The target was a DUF2237 domain-containing protein from Acinetobacter.

Target sequence: MSIHPDPNINRLNVLGEPLSSCCFDPITGYFRNGFCHTATTDLGQHTVCAQMTSEFLNYSQKVGNDLITPFPEAGFPGLKPGDFWCICVTRWVDAYQDGYAPPIKIQACHQAALSYVPLDVLMDYAV

Starting antibody Fv, numbered sequentially along each chain: VH: QVQLLQSGAELVRPGASVTLSCKASGYTFIQYAIHWVKQTPVRGLDWIGAFLPFTNLVASNQKVKGRAILTADKSSSTAYMELRSLTSEDSAVYYCTRSTLETPFAVWGTGTTVTVSS VL: DVLMTQTPLSLPVSLGGQASISCRSSQSLVGSDGDDSLEWYLQKPGQSPKLLIYKVSNRFSGVPDRFSGSGSGTDFTLKISRVETEDLGVYYCFQFLKNTGTFGGGTKLEIK

Structure prediction before any mutation:
């Protein structure tokens, strides 16, 4: 029999603390509420609050995850180096494996990211 | 209003490939994933896979991995599913469907019947 | 893979009667948001499927309140009070954990 999880799981970060906001300008998140909240409908699992670097942005574009081009109709402003954004956890992991992982705001990374990447790996990129 | 218009019926031979289309209208196409669902009388509904145009992420049922290729043309707001190496077991009605941020398969296409016969 | 077992396969009911459909999963359906990720769909004859219930108990827009969902973990139920002719068709439960979807086998609701 499965055990019901803590109903606050969507409110916790990877440290087990209350999830901090990622960024409001540009406003980010799957729900565009400034937080790296997620849902089962979130195919990308946008749980990692990453600080954009030129290297990561260029890498992402080359592998089919274009974060540079604006799409205003989808509420996506196009990102520049220094911007914080809730990115797909698997895209962060791919970048890490290829040597292009950007820094992260650890307090703003949703606990669900731990299903894809160990905490100690994420801690190495904390800013 | 949100609509998903699917291509017409296909009659194909075993071993061939077919490409099904799903043209979306009434919403911002790249923002939501398009899912594909197979229906047969024996097995009912079977989920095939999903494609998110914004990130080009693909998820697929392991049973069809490698045979079902999911893509989209963002400029025409059209999702595609290519089925390769067809057999009679691929004869079915295929639906495209779209989720929202909070609700799953809220909008369904009209379905495309594929008949595989020798 | 998550297996979804629906019972019964066929459910004859009287008009105005009550129907109860069971869906069991091989593992917990609690998603990353902490909610059980279980949906119910109805496919009426000759039509595409339509969403009835999402996250176990939330009725989709336009769905009458005689439809109700309940359950948690691995055991889920759809109940239909005061069955009407427009309720006839095949009901499917569905889950979508870890980007992999699974439908139940379906339950055909028919009038006695």
């Amino acid at each position: 029999m499965s055990i019901h999880p803590d109903p606050n799981i969507n409110r916790l970060n990877v440290l087990g603390e209350p999830l901090s906001s990622c960024c409001f300008d540009p406003i980010t998140g799957y729900f565009r509420n400034g937080f790296c909240h997620t849902a089962t409908t979130d195919l990308g699992q946008h749980t990692v609050c990453a600080q954009m670097t030129s290297e990561f942005l260029n890498y992402s574009q080359k592998v089919g995850n274009d974060l540079i081009t604006p799409f205003p109709e989808a509420g996506f402003p196009g990102l520049k180096p220094g911007d914080f954004w809730c990115i797909c956890v698997t895209r962060w992991v791919d970048a890490y494996q290829d040597g292009y992982a950007p820094p992260i705001k650890i307090q703003a990374c949703h606990q669900a990211a731990l299903s894809y990447v160990p905490l100690d790996v994420l801690m190495d990129y904390a800013v | 209003q949100v609509q998903l218009l699917q291509s017409g019926a296909e009659l194909v031979r075993p071993g061939a490939s077919v490409t099904l289309s799903c043209k979306a209208s009434g919403y911002t196409f790249i923002q939501y994933a398009i899912h594909w669902v197979k229906q047969t009388p024996v097995r009912g509904l079977d989920w095939i896979g999903a494609f998110l145009p914004f990130t080009n992420l693909v998820a697929s049922n392991q049973k069809v991995k490698g045979r079902a290729i999911l893509t989209a043309d963002k400029s025409s707001s059209t999702a595609y599913m290519e089925l390769r190496s067809l057999t009679s077991e691929d004869s079915a009605v295929y639906y495209c469907t779209r989720s929202t941020l909070e609700t799953p398969f809220a909008v369904w296409g009209t379905g495309t019947t594929v008949t595989v016969s020798s | 893979d998550v297996l979804m077992t629906q019972t019964p396969l066929s459910l004859p009911v009287s008009l105005g009667g009550q129907a109860s459909i069971s869906c069991r999963s091989s593992q917990s359906l609690v998603g990353s948001d902490g909610d059980d990720s279980l949906e119910w769909y109805l496919q009426k004859p000759g039509q595409s499927p339509k969403l009835l219930i999402y996250k176990v108990s939330n009725r989709f827009s336009g769905v009458p309140d005689r439809f109700s969902g309940s359950g948690s973990g691995t055991d889920f139920t759809l109940k239909i009070s005061r069955v009407e002719t427009e309720d006839l068709g095949v009901y499917y439960c569905f889950q979508f954990l870890k980007n992999t979807g699974t439908f139940g086998g379906g339950t055909k609701l028919e009038i006695k």

All structures and binding outcomes described here were computed, and none was measured.

The first design combined VH F54G + L101E with VL D36G, and its predicted affinity fell far below that of the starting antibody. Previously, VH Phe54 in CDR-H2 had rested against target Phe76, while VH Leu101 in CDR-H3 had packed against target Tyr30 and Phe31. VL Asp36 had only grazed target His4. The variant yielded no reliable bound structure, perhaps because it gave up hydrophobic side chains at separate aromatic sites. The starting antibody remained the working design.

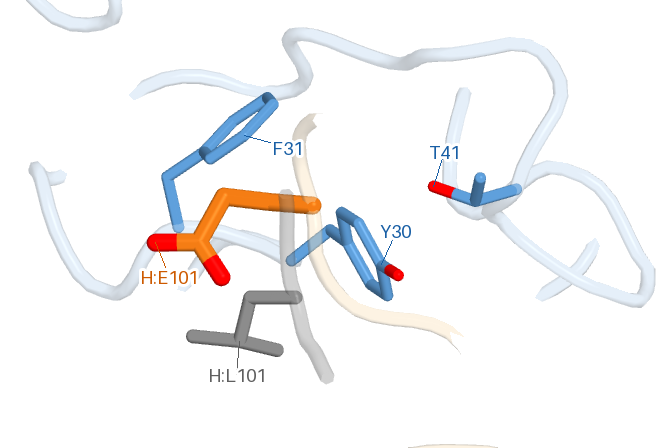
VH L101E is shown near target Tyr30, Phe31 and Thr41, with the old side chain gray, the new one orange and target residues blue. Dashes in these pictures mark polar contacts in a single prediction; only those that persist from model to model count as bonds in the text.

In modeling, VH T28V + N56E looked about as good as the working design and was not adopted. In CDR-H1, VH Val28 kept threonine's packing against target Glu73 and Ala74 but lacked the hydroxyl to bond with the Glu73 backbone. In CDR-H2, VH Glu56 lost asparagine's hydrogen bond to the backbone of target Gly64. Neither bond seemed essential.

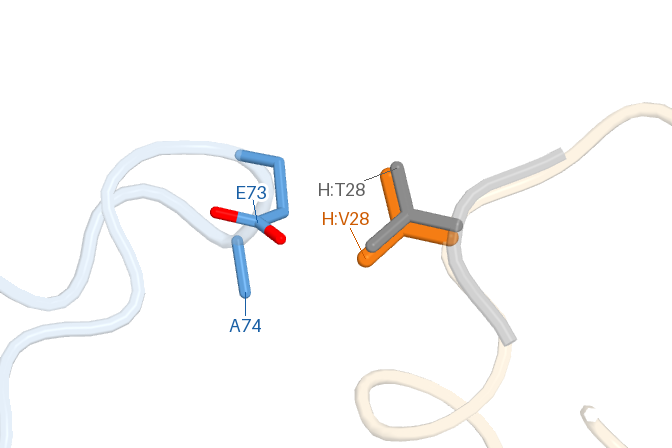
VH T28V is shown beside target Glu73 and Ala74.

With VH N56L + L101P and VL S32V, the predicted grip on the target loosened sharply, and the mutations were discarded. VH Pro101 still met target Tyr30 and Phe31, but leucine's backbone hydrogen bonds to target Tyr30 and Thr41 disappeared. Proline lacks an amide hydrogen and restricts the backbone, which may explain this. VH Leu56 merely packed against target Gly64, and VL Val32 in CDR-L1 exchanged a hydrogen bond to target Gln45 for packing against Thr38 and Ala112.

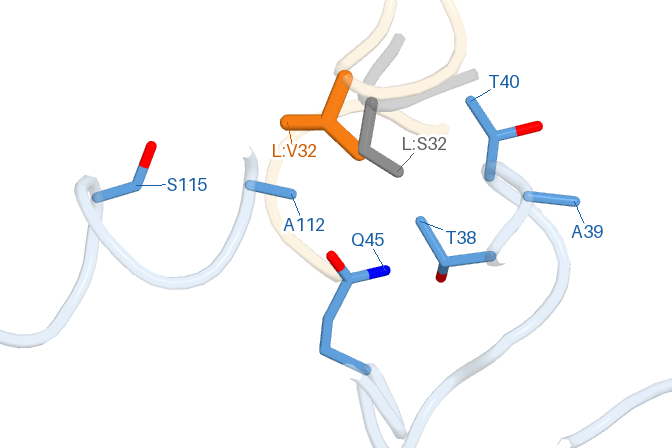
VL S32V is shown among target Thr38, Gln45, Ala112 and their neighbors.

When VH T100D and VL G31N were modeled together, they appeared to enhance binding, and this became the working design. In CDR-H3, VH Thr100 had scarcely reached target Tyr30 and Thr41, whereas Asp100 made backbone hydrogen bonds to them. VL Asn31, like glycine, only brushed target Thr40, although neighboring VL Ser32 gained a backbone hydrogen bond to target Gln111. Better seating of the loops was a plausible cause, but neither mutation was tested alone.

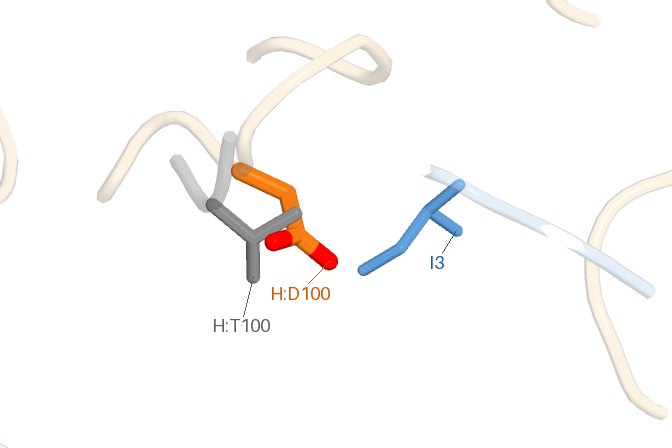
VH T100D is shown with target Ile3.

For VL N99S, predicted affinity stayed level, and the working design was unchanged. In CDR-L3, the shorter serine preserved asparagine's hydrogen bond to the backbone of target Leu43 but no longer packed against that residue. A small polar side chain evidently sufficed.

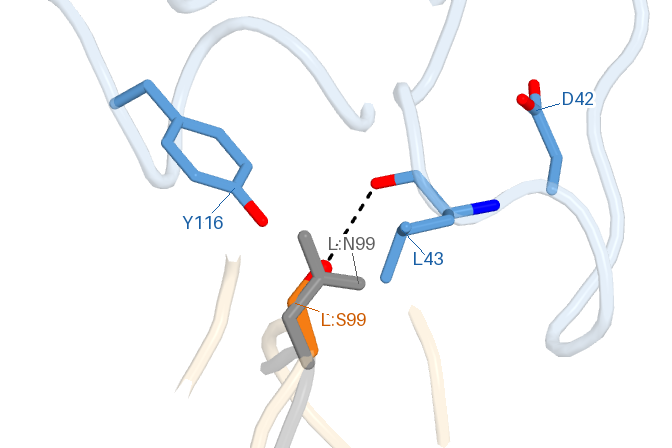
VL N99S is shown near target Asp42, Leu43 and Tyr116.

VH Q31M + T55V + T103I offered no clear predicted gain or loss and was set aside. VH Met31 lay against target Ala74, as glutamine had. VH Val55 retained threonine's packing on target Cys88 and backbone hydrogen bond to Arg91, and added contact with Asn65. VH Ile103 remained at the fringe of target Thr41. Extra hydrophobicity seemed to buy little here.

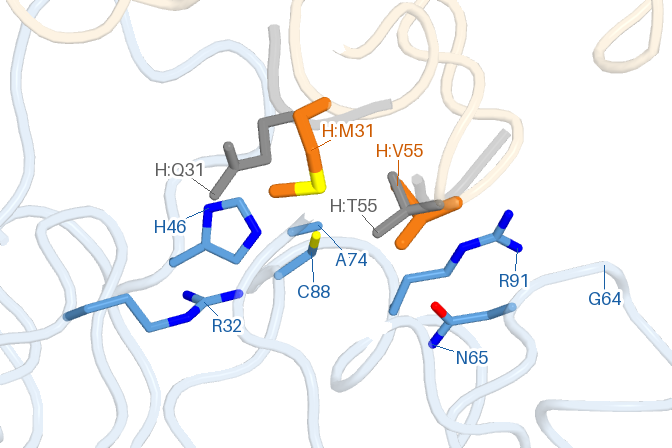
VH T55V + Q31M is shown with target residues including Asn65, Ala74, Cys88 and Arg91.

The modeled grip of the variant carrying VH Q31N and VL D35R + S37D loosened, so it was dropped. In CDR-L1, VL Asp35 had formed a salt bridge with target Arg11. Arginine reversed that charge and lay against target Asn8 instead, and VL Asp33 also lost its salt bridge to Arg11. VL Asp37 kept serine's hydrogen bond to target Thr40 without the packing, while VH Asn31 still touched target Ala74. Lost charge pairing was a likely contributor.

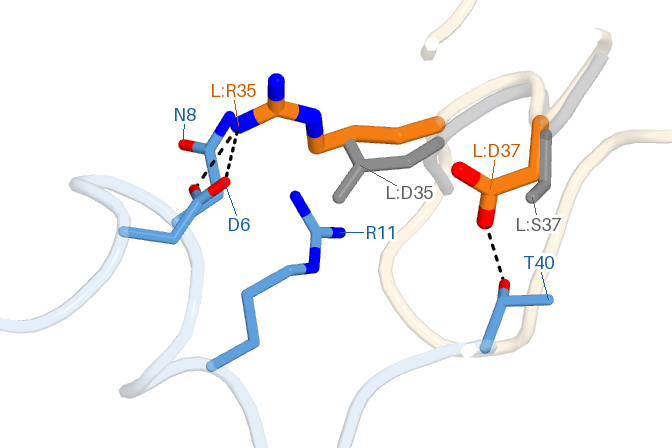
VL D35R + S37D is shown near target Asp6, Asn8, Arg11 and Thr40.

Modeling of VH T28V + L52D + P104A indicated enhanced binding, and this became the working design. VH Val28 packed against target Glu73 and Ala74, as threonine had. VH Asp52, like leucine, made only glancing contact with target Leu43, and VH Ala104 relinquished proline's packing on target Thr41. Elsewhere, VH Leu101 lost its backbone hydrogen bond to target Tyr30. The contacts did not explain the improvement.

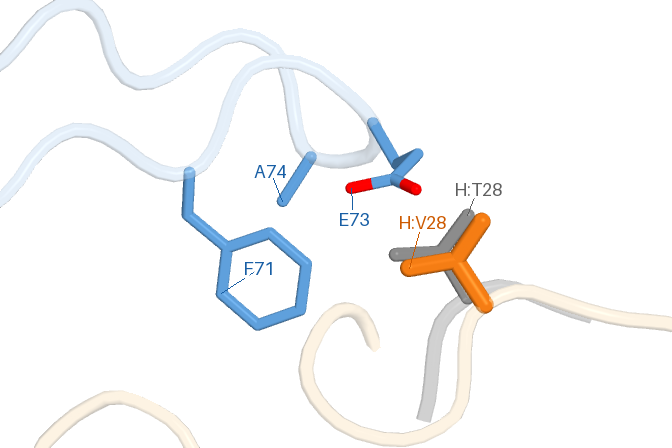
VH T28V is shown near target Phe71, Glu73 and Ala74.

For VH D52G + T55N + L57I, computed affinity held steady, and the mutations were not kept. VH Asn55 preserved threonine's contacts and added a hydrogen bond to target His46. VH Ile57 extended leucine's packing on target Cys88 to Leu43 and Arg91, while VH Gly52 stayed peripheral. A richer set of CDR-H2 contacts thus brought no net predicted benefit.

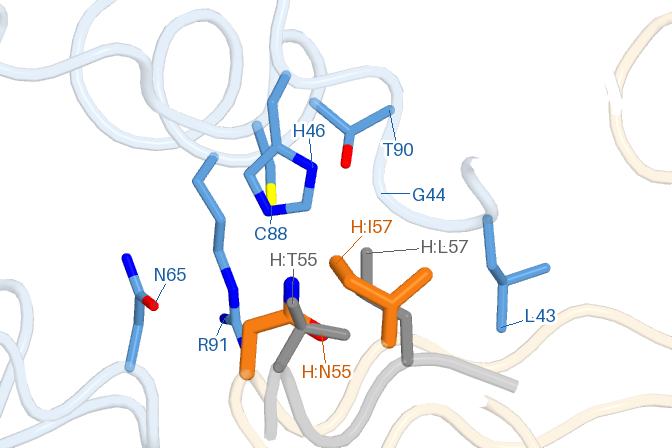
VH T55N + L57I is shown with target residues including Leu43, His46, Cys88 and Arg91.

VH L101I with VL L97Y looked like a step backward in the predictions and was rejected. VH Ile101 retained leucine's packing on target Tyr30 and Phe31 and its backbone hydrogen bond to Thr41. In CDR-L3, VL Leu97 had skimmed target Thr40, but tyrosine found no lasting contact. Isoleucine's branching near the backbone or tyrosine's bulk may have been unfavorable, though the contacts showed no clear cause.

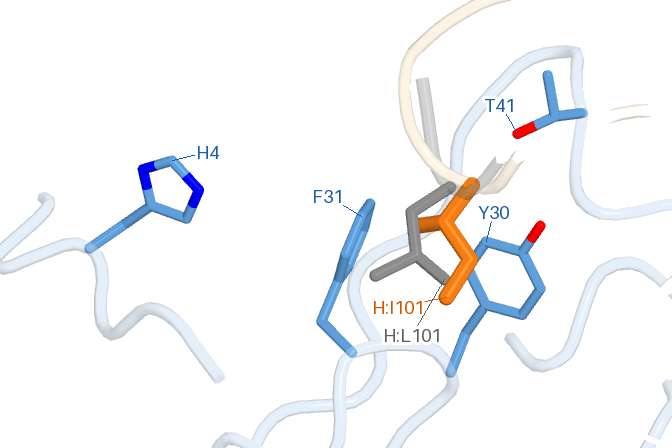
VH L101I is shown near target His4, Tyr30, Phe31 and Thr41.

With VH L57F + L101I and VL S37A, the predicted grip slackened greatly, and the working design stood. VH Phe57 left target Cys88, where leucine had sat, for Leu43 and Thr90. VH Ile101 kept its packing on target Phe31 but lost Tyr30. VL Ala37 still touched target Thr40 but, lacking a hydroxyl, made no hydrogen bond. Any of these changes could have contributed.

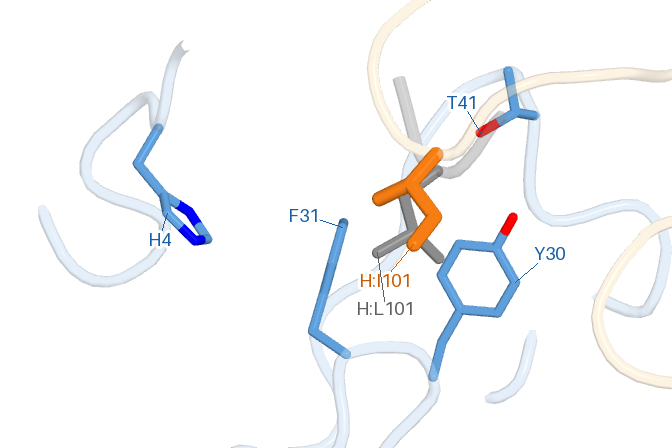
VH L101I is shown with target His4, Tyr30, Phe31 and Thr41.

As modeled, VH Q31L + L101E appeared to impair binding and was not carried forward. VH Leu31 kept glutamine's contact with target Ala74 and also reached Ile3. VH Glu101 retained the backbone hydrogen bond to target Thr41 but abandoned Tyr30 and Phe31, instead bonding to His4 and packing against His4 and Pro5. A carboxylate was presumably a poor partner for the aromatic patch that leucine had covered.

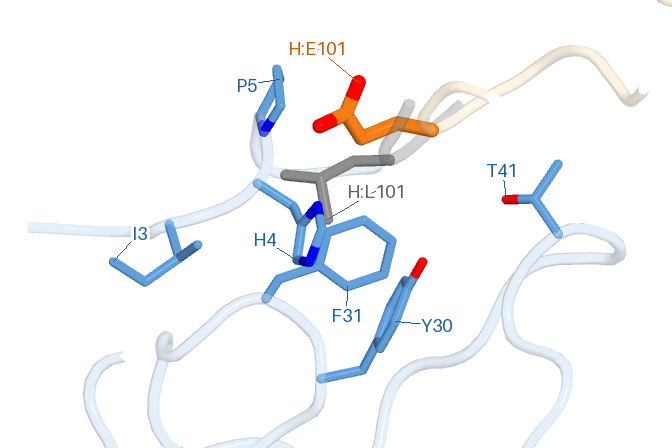
VH Q31L + L101E is represented by the L101E site, with target His4, Pro5, Tyr30 and Phe31.

For VH F105M, predicted affinity rose, and the variant became the working design. Neither phenylalanine nor methionine at this CDR-H3 position made sustained contact with the target. Nevertheless, VH Leu101 regained its backbone hydrogen bond to target Tyr30, VH Glu102 packed against target Phe31, and VL Asn31 replaced VL Ser37 in bonding to target Thr40. The more flexible methionine probably acted indirectly, letting the loops settle differently.

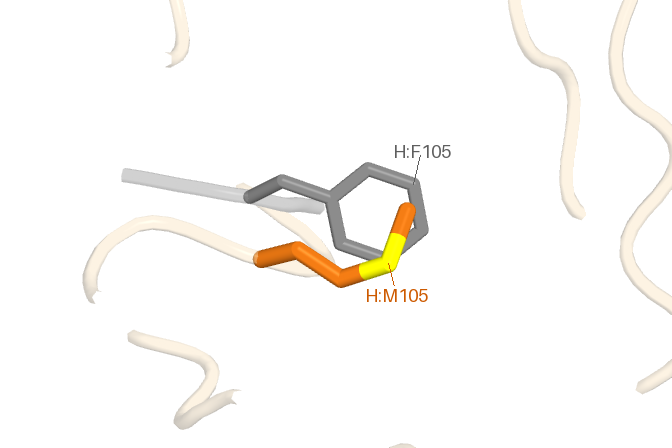
VH F105M is shown, with no target residue close enough to be drawn.

VH F51G looked essentially neutral in modeling and was not retained. Phenylalanine and glycine at this CDR-H2 position were both marginal to target Leu43, although VL Phe96 gained packing on target Thr41. The ring seemed to contribute little to the interface.

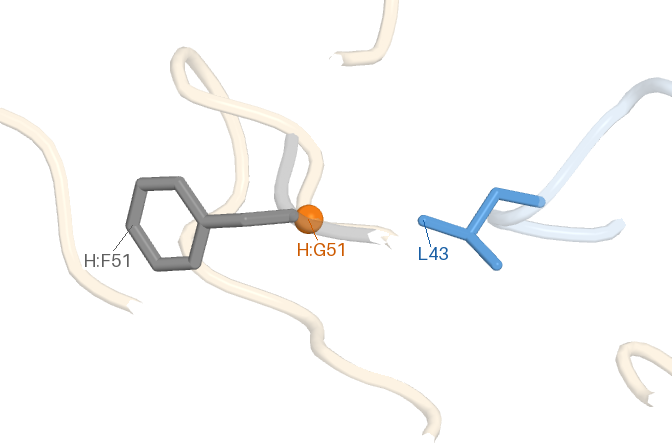
VH F51G is shown near target Leu43.

The best design overall carried VH T28V + L52D + T100D + P104A + F105M and VL G31N. It had a confidently modeled interface and was predicted to bind far better than the starting antibody.

Final sequences: VH: QVQLLQSGAELVRPGASVTLSCKASGYVFIQYAIHWVKQTPVRGLDWIGAFDPFTNLVASNQKVKGRAILTADKSSSTAYMELRSLTSEDSAVYYCTRSDLETAMAVWGTGTTVTVSS VL: DVLMTQTPLSLPVSLGGQASISCRSSQSLVNSDGDDSLEWYLQKPGQSPKLLIYKVSNRFSGVPDRFSGSGSGTDFTLKISRVETEDLGVYYCFQFLKNTGTFGGGTKLEIK

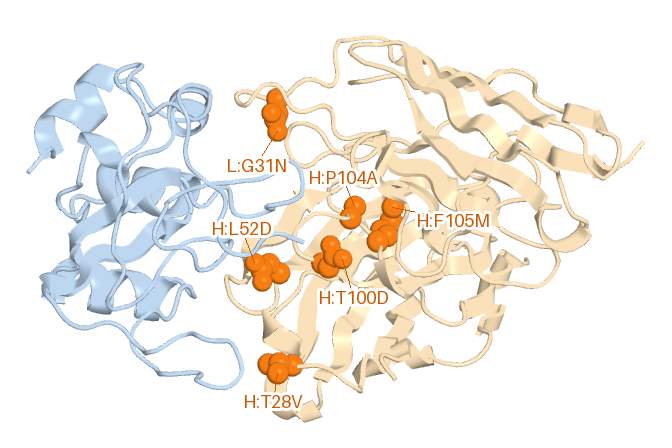
The final complex is shown with the target pale blue, the binder pale orange and side chains differing from the start as orange spheres.

Overall, the predictions favored leucine at VH 101, covering target Tyr30 and Phe31 with its backbone bonded to Tyr30 and Thr41. Every design with glutamate, proline or isoleucine there fared worse, although each carried other mutations. Behind this contact, methionine was preferred to phenylalanine at VH 105, and aspartate at VH 100 belonged to an improved pair.

Around that center, the favored design placed VH Val28, Ile30 and Gln31 against target Phe71, Glu73 and Ala74, the ring of VH Phe54 on target Phe76, and VH Thr55 and aliphatic Leu57 against target Cys88 and Arg91. Target Leu43 was met by VH Ala50, VL Phe96 and a small polar residue at VL 99. CDR-L1 supplied hydrogen-bonding side chains near target Thr40 and acidic ones near target Arg11.

The combinations to avoid, as predicted, were those that disturbed VH Leu101, removed the VH Phe54 ring, placed an aromatic residue at VH 57 or brought positive charge toward target Arg11. Extra contacts at the edges did not by themselves predict tighter binding.